The target is a carrier domain-containing protein from Streptomyces, or possibly one domain of it. The site is a largely helical surface with adjoining loops, where hydrophobic and acidic side chains lie close together. The binder is a 120-residue nanobody, numbered sequentially along its chain rather than by an antibody scheme.

Target sequence: MTENTAVDTAAGTAAPHSIEAIVATLEDAIAVDRPRRDLRLTDSISQDIRLDSLALLEVLTRVEEEFGIELIDTPETYTAGTVGDLAAVIQSKVAATGADTGQAV

Starting nanobody: QVQLQESGGGLVQAGGSLRLSCAASGSISDFKLHGWYRQAPGKEREQVAGITKTGALMYADSVKGRFTISRDNDTVYLQMNSLKPEDTAVYYCAAVFIRRGGGRTIEIYWGQGTQVTVSS

Predicted structure:
Amino acid sequence: MTENTAVDTAAGTAAPHSIEAIVATLEDAIAVDRPRRDLRLTDSISQDIRLDSLALLEVLTRVEEEFGIELIDTPETYTAGTVGDLAAVIQSKVAATGADTGQAV
Amino acid sequence: QVQLQESGGGLVQAGGSLRLSCAASGSISDFKLHGWYRQAPGKEREQVAGITKTGALMYADSVKGRFTISRDNDTVYLQMNSLKPEDTAVYYCAAVFIRRGGGRTIEIYWGQGTQVTVSS
Repeated sequence: MTENTAVDTAAGTAAPHSIEAIVATLEDAIAVDRPRRDLRLTDSISQDIRLDSLALLEVLTRVEEEFGIELIDTPETYTAGTVGDLAAVIQSKVAATGADTGQAV
Repeated sequence: QVQLQESGGGLVQAGGSLRLSCAASGSISDFKLHGWYRQAPGKEREQVAGITKTGALMYADSVKGRFTISRDNDTVYLQMNSLKPEDTAVYYCAAVFIRRGGGRTIEIYWGQGTQVTVSS
């Protein structure tokens, strides 16, 4: 339909895994066993979403499968206090998986 | 097959301290979460503290600053200071795994529990 990629970023990377897409994946992963909830980047994992350690592991396994990344054994995953923090960790891991795709100087 | 054995529970006066230990009877080097839960009469089991394989520490808000989890090899410890009557519960050790046989499955192994009673 619209093929015109009229400049979205100056970096020249068309990363398909924006923060928005990652948050949507988190929403889907949480909704498997719980009522669906829209997430805000500032939402606290423990206080607002109320994921205890077991629920968090379940969500993380689903995200790992979706993106083909490793989160559960990644230390930074557990320092993420908010949705935004967690989405940034996920984005970083996804970018590392595809880092070779056009970042040459 | 993993068996978990708690020790260190007992009766203590408010303000006192206890140290719980949990030994595993098999290798748990591939665990994802290892830690402590508790259940008071008439309440649901709740997380108290956990440590991930990466060394990240997680605590329930009600115990932050008073309880410390640590791990040495296949043994996890819970140091409980400044105990309150509301800490009275059966404390369970747990080890959590993710198994990848055709799909990822979360498996939880529980100990038998150790009673902690805090008198006022």

All structures and effects of sequence changes described here are computed, not measured. Each mutant is built on and compared with the working design, the best so far, which is initially the starting nanobody.

## Mutant 1: K32E, A56F, I106D

Together, K32E in CDR1, A56F in CDR2 and I106D in CDR3 are predicted to destabilize the complex. In the working design, K32 touches target I72 and forms a salt bridge with D73, A56 meets target Y78, and I106 lies against target L57 and E58. The mutant has no reliable modelled placement. Its new carboxylates may be repelled by D73 and E58, though the bulkier F56 could also contribute.

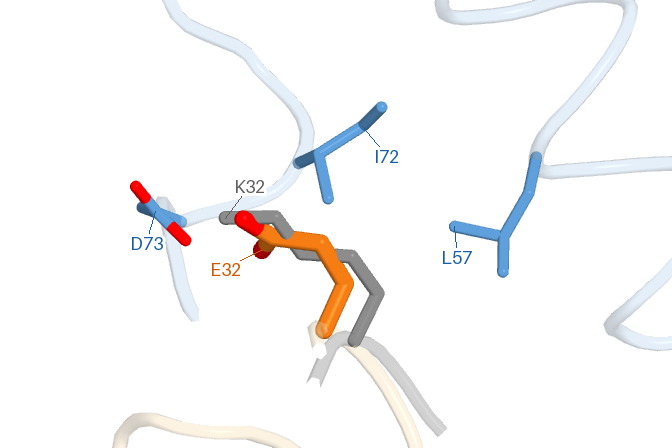
K32E near target L57, I72 and D73, with the old side chain gray, the new one orange and target residues blue. These views use one predicted model apiece and draw its polar contacts as dashes; the text goes by what most predictions agree on, which may be fewer bonds.

## Mutant 2: K32I, M58Y, I108L

Predicted affinity decreases with K32I, M58Y in CDR2 and I108L in CDR3. These positions originally contact target I72 and D73, S53, and L54, respectively, and their new contacts are uncertain. Isoleucine cannot form the salt bridge to D73, a plausible cost that cannot be separated from the other replacements.

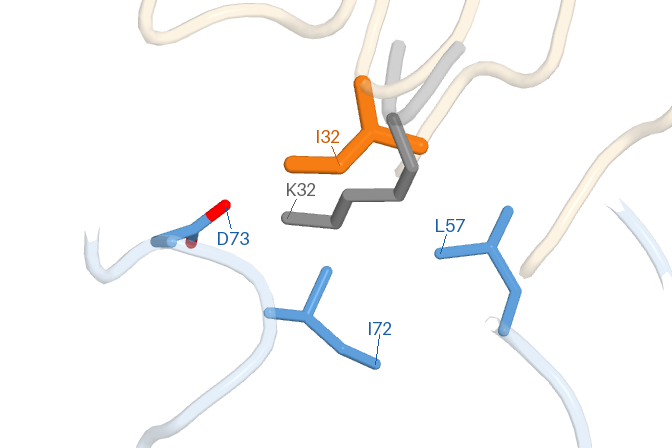
K32I near target L57, I72 and D73, with the mutant overlaid on the earlier pose.

## Mutant 3: L33P, T54G

The pair L33P in CDR1 and T54G in CDR2 is predicted to destabilize the complex. Binder L33 normally rests against target S53 and L57, and T54 against target D73 and P75. No dependable binding mode emerges for the mutant. Proline restricts the backbone and glycine removes a side chain, so either might disturb these contacts.

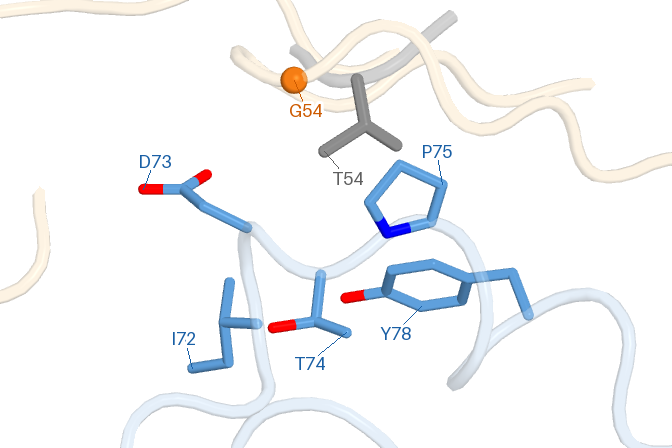
T54G beside target I72, D73, T74, P75 and Y78.

## Mutant 4: T54I, V96I

With T54I and the CDR3 replacement V96I, predicted affinity is essentially unchanged. Binder I54 keeps target D73 and P75 and also reaches Y78, while I96 meets target L54 and L57 as valine does. Elsewhere, binder K32 and I98 gain L57, but I98 loses I72 and I106 loses L57. The extra bulk seems only to redistribute contacts, and neither replacement is retained.

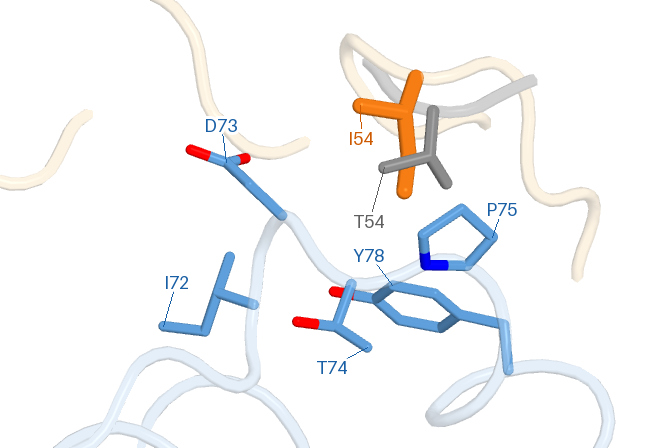
T54I beside target I72, D73, T74, P75 and Y78.

## Mutant 5: A56I

A56I alone is predicted to stabilize the complex. Alanine touches only target Y78, whereas isoleucine extends across D73, T74, P75 and Y78, and this broader coverage by a nonpolar side chain probably contributes to the gain. The nanobody also shifts: K32 leaves target I72 and D73 for salt bridges with E64 and E70, T52 hydrogen-bonds to D73, and L33 loses target S53. This mutant becomes the working design.

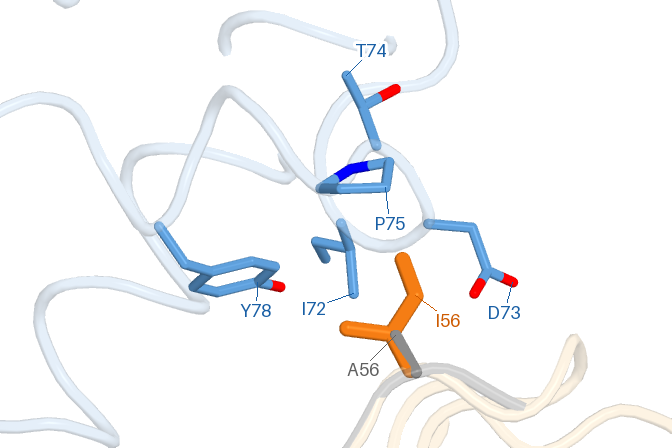
A56I beside target I72, D73, T74, P75 and Y78, with the old binder overlaid on the new pose.

## Mutant 6: T52F, I106L

Combining T52F in CDR2 with I106L leaves predicted affinity about the same. Binder F52 trades the threonine's hydrogen bond to target D73 for contact with S53, L57 and Y78. L106 keeps target L57 and E58 but loses T61. The pose shifts, returning K32 to I72 and D73 and breaking the backbone hydrogen bond from T54 to D73. Gains and losses may cancel, and the working design stays.

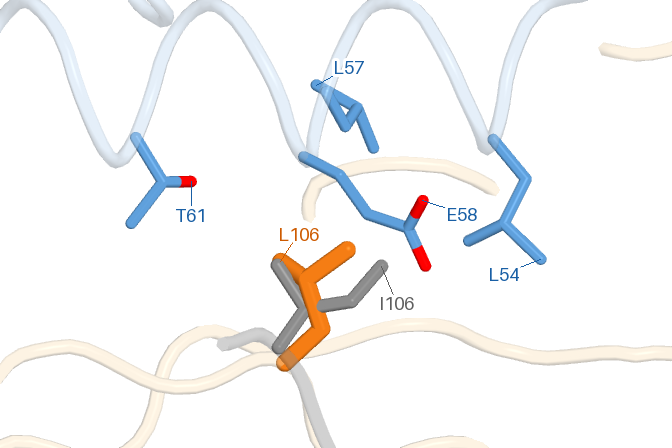
I106L facing target L54, L57, E58 and T61.

## Mutant 7: T54H, I106R

Predicted affinity decreases sharply for T54H with I106R. In the working design, T54 hydrogen-bonds to target D73 through both side chain and backbone, and I106 covers target L57, E58 and T61. The mutant cannot be positioned with confidence. Histidine may fit poorly beside D73, or arginine may be ill suited to L57 despite the adjacent acid.

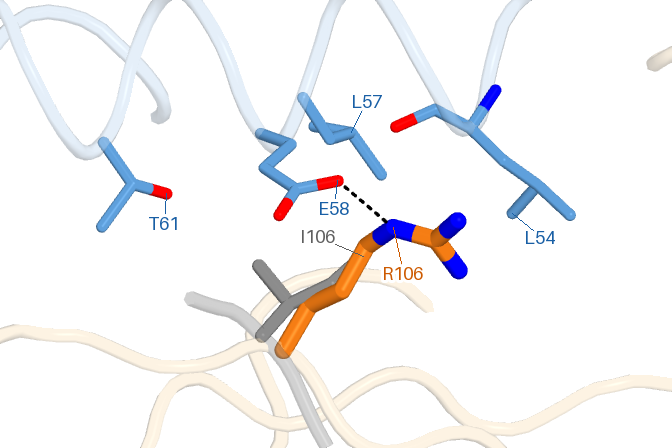
I106R facing target L54, L57, E58 and T61.

## Mutant 8: I28T, T54V, I106L

I28T in CDR1, T54V and I106L are jointly predicted to destabilize the complex. Binder position 28 makes no persistent contact before or after. V54 touches target D73 and P75 but lacks the threonine's hydrogen bonds, and L106 loses target T61. Binder T52 also loses its bond to D73, while K32 returns there from E64 and E70. The lost hydrogen bonds may matter in this background, although no replacement is isolated.

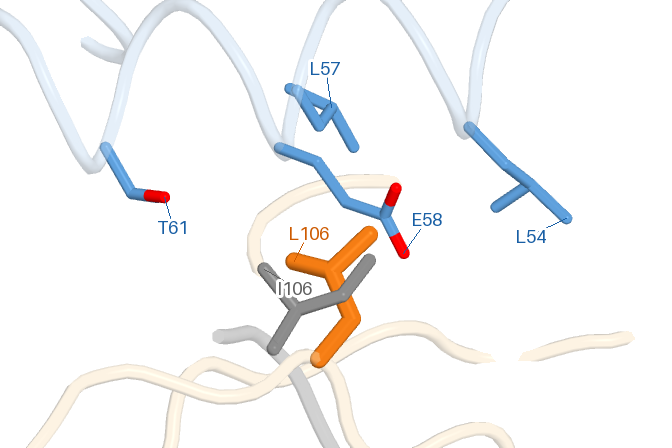
I106L alongside target L54, L57, E58 and T61.

## Mutant 9: T52F, G103R, R104Y

Predicted affinity increases when T52F accompanies the CDR3 replacements G103R and R104Y. Binder F52 again gives up target D73 for S53, L57 and Y78. Where R104 touches only target E65, Y104 lies along T61, E64 and E65 and makes a backbone hydrogen bond with E65. R103 grazes E65, where glycine has no lasting contact. The pose shifts, bringing K32 to target L57, I72 and D73.

Since T52F brings no net gain alongside I106L, the CDR3 pair probably contributes, perhaps by laying a broad ring against the helix. All three replacements enter the working design.

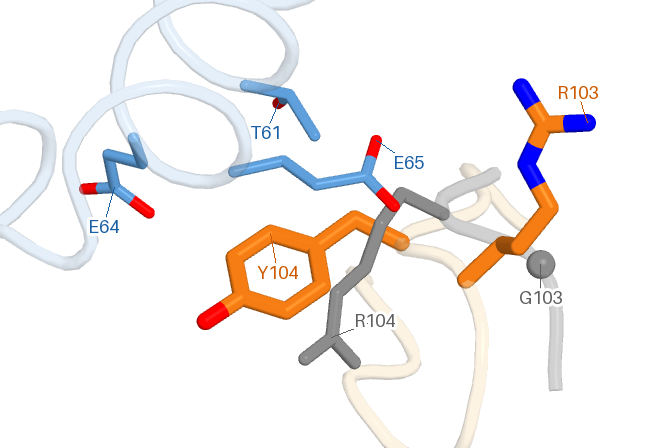
R104Y and G103R near target T61, E64 and E65, with the old binder overlaid on the new pose.

## Mutant 10: F52L, R100K

F52L with the CDR3 replacement R100K is predicted to destabilize the complex. Binder L52 keeps target Y78 but no longer reaches S53 or L57, and K32 and V96 lose L57 as well. K100 preserves the arginine's salt bridge with target E64, so the smaller side chain at 52 is the likelier cause.

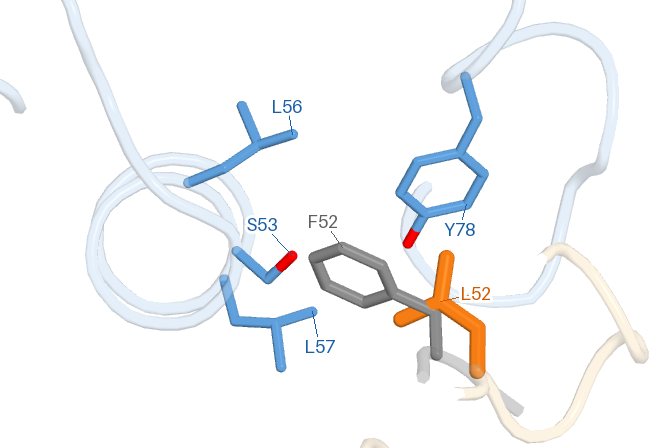
F52L near target S53, L56, L57 and Y78.

## Mutant 11: L33R, F52L, I108Y

A large decrease in predicted affinity follows L33R, F52L and I108Y. In the working design, L33 meets target S53 and L54, F52 spans S53, L57 and Y78, and I108 touches L54. The mutant's binding mode is unresolved. A charge and a bulky ring beside target L54 may compound the loss of phenylalanine.

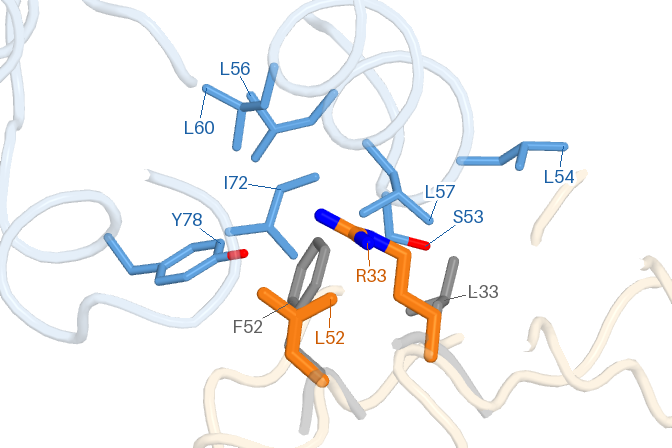
L33R and F52L near target S53, L54, L56, L57, L60, I72 and Y78, with the mutant overlaid on the earlier pose.

## Mutant 12: M58L, Y104H

M58L and Y104H together are predicted to destabilize the complex. Binder L58 keeps target S53 but loses D52, while H104 retains all of the tyrosine's partners and the backbone hydrogen bond. Binder I98 loses target L57, and R100 gains a salt bridge with E70. These modest changes do not clearly explain the result, though the smaller ring may cover the helix less well.

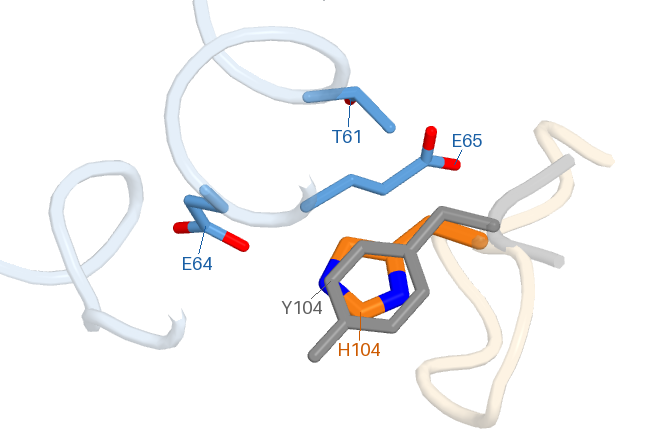
Y104H against target T61, E64 and E65.

## Mutant 13: F52H, R100I

For F52H with R100I, predicted affinity decreases. Binder H52 hydrogen-bonds to target S53 and still touches Y78, but loses L57. I100 has no lasting contact in place of the salt bridge with target E64, and M58 loses S53. The new hydrogen bond apparently does not offset these losses.

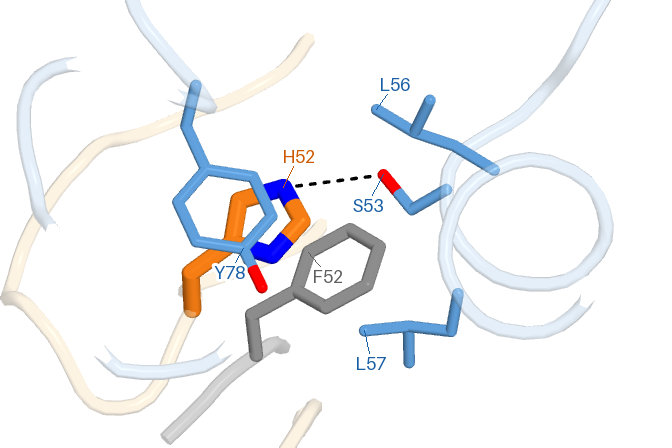
F52H near target S53, L56, L57 and Y78.

## Mutant 14: Y104N

The single replacement Y104N is predicted to destabilize the complex. Asparagine keeps target T61 and E65, including the backbone hydrogen bond, but does not reach E64. The comparison suggests that the large tyrosine ring contributes through the surface it covers.

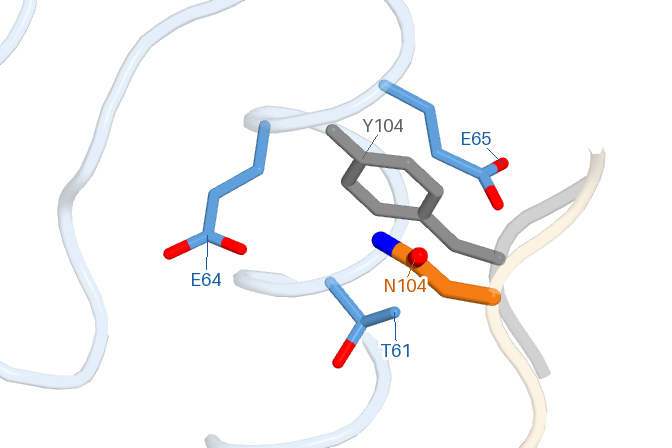
Y104N against target T61, E64 and E65.

## Mutant 15: M58S, I106L

Little change in predicted affinity results from M58S with I106L. Binder S58 replaces the methionine's contacts at target D52 and S53 with a hydrogen bond to S53. L106 adds target L57 to E58, while K32 loses L57, L33 loses L54 and framework Q47 loses D52. The exchanges appear to balance, and neither replacement is kept.

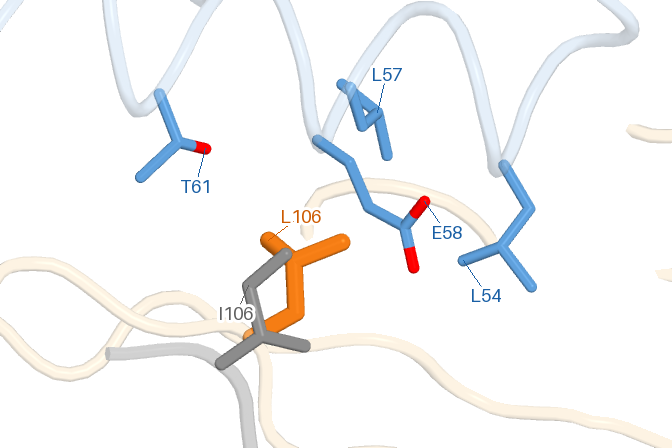
I106L next to target L54, L57, E58 and T61.

## Mutant 16: F52P, I98V

F52P and the CDR3 replacement I98V are predicted to destabilize the complex. Proline holds none of the phenylalanine's contacts with target S53, L57 and Y78. Binder V98 keeps target I72 but loses L57 and T61, and I56 loses Y78. Both side chains shrink, probably leaving the hydrophobic patch less well covered.

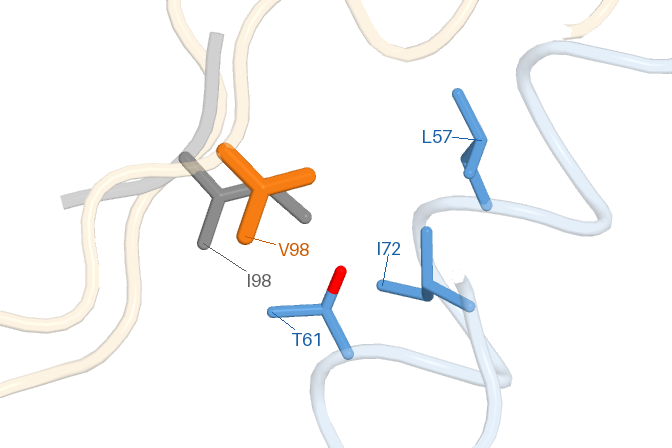
I98V near target L57, T61 and I72.

## Mutant 17: T54V, R100Y

With T54V and R100Y, predicted affinity increases. Binder V54 touches target D73 and Y78, as threonine does. Y100 gives up the salt bridge and only brushes target E64, R103 settles against E65, and I98 loses L57 and I72. The contacts do not readily explain the gain. Unlike in mutant 8, the threonine being replaced makes no hydrogen bond to D73, which may make valine easier to accept. Both replacements join the working design.

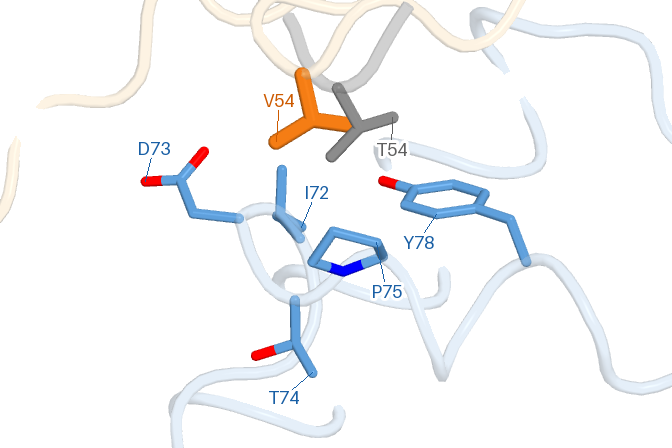
T54V beside target I72, D73, T74, P75 and Y78.

## Mutant 18: R99D, I106L

R99D in CDR3, paired with I106L, has no appreciable effect on predicted affinity. Binder position 99 has no persistent target contact with either charge. L106 adds target L57 and T61 to E58, but binder R103 approaches target R62, and repulsion between them could offset that gain. The working design is unchanged.

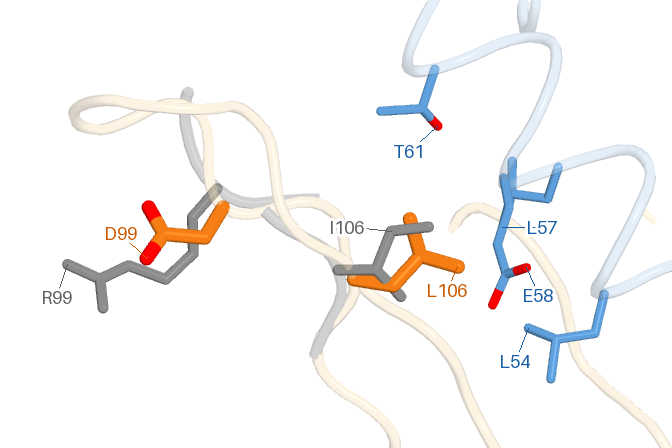
I106L and R99D with target L54, L57, E58 and T61.

## Final design and target preferences

The best design is mutant 17, which carries T52F, T54V, A56I, R100Y, G103R and R104Y. Its interface is modelled with confidence, and its predicted affinity is far higher than that of the starting nanobody.

Final nanobody: QVQLQESGGGLVQAGGSLRLSCAASGSISDFKLHGWYRQAPGKEREQVAGIFKVGILMYADSVKGRFTISRDNDTVYLQMNSLKPEDTAVYYCAAVFIRYGGRYTIEIYWGQGTQVTVSS

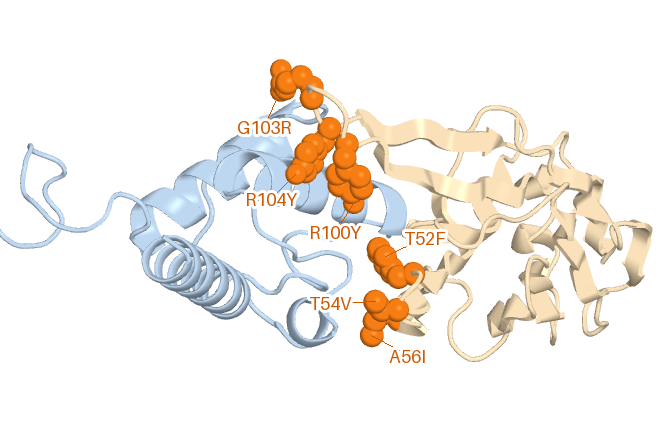
The final complex, with the target pale blue, the binder pale orange and side chains that differ from the start as orange spheres.

The predictions favor nonpolar coverage of target L54, L57 and Y78. On the binder, this means isoleucine at 56, phenylalanine bridging S53, L57 and Y78 from 52, and aliphatic side chains at 33, 96 and 108. Tyrosine at 104 is preferred along target T61, E64 and E65. Single replacements support only the choices at 56 and 104, and the rest, including V54 and Y100, are inferred from combinations.

Positive side chains appear to suit the acidic rim, where binder K32 pairs with target D73, and R103 with E65. A salt bridge from position 100 is dispensable, and leucine at 106 offers no evident advantage over isoleucine. The predictions disfavor mutants that remove the charge at 32, put smaller side chains in place of F52 or Y104, place proline at 33 or glycine or histidine at 54, or bring charges to 33 or 106 beside the target's leucines.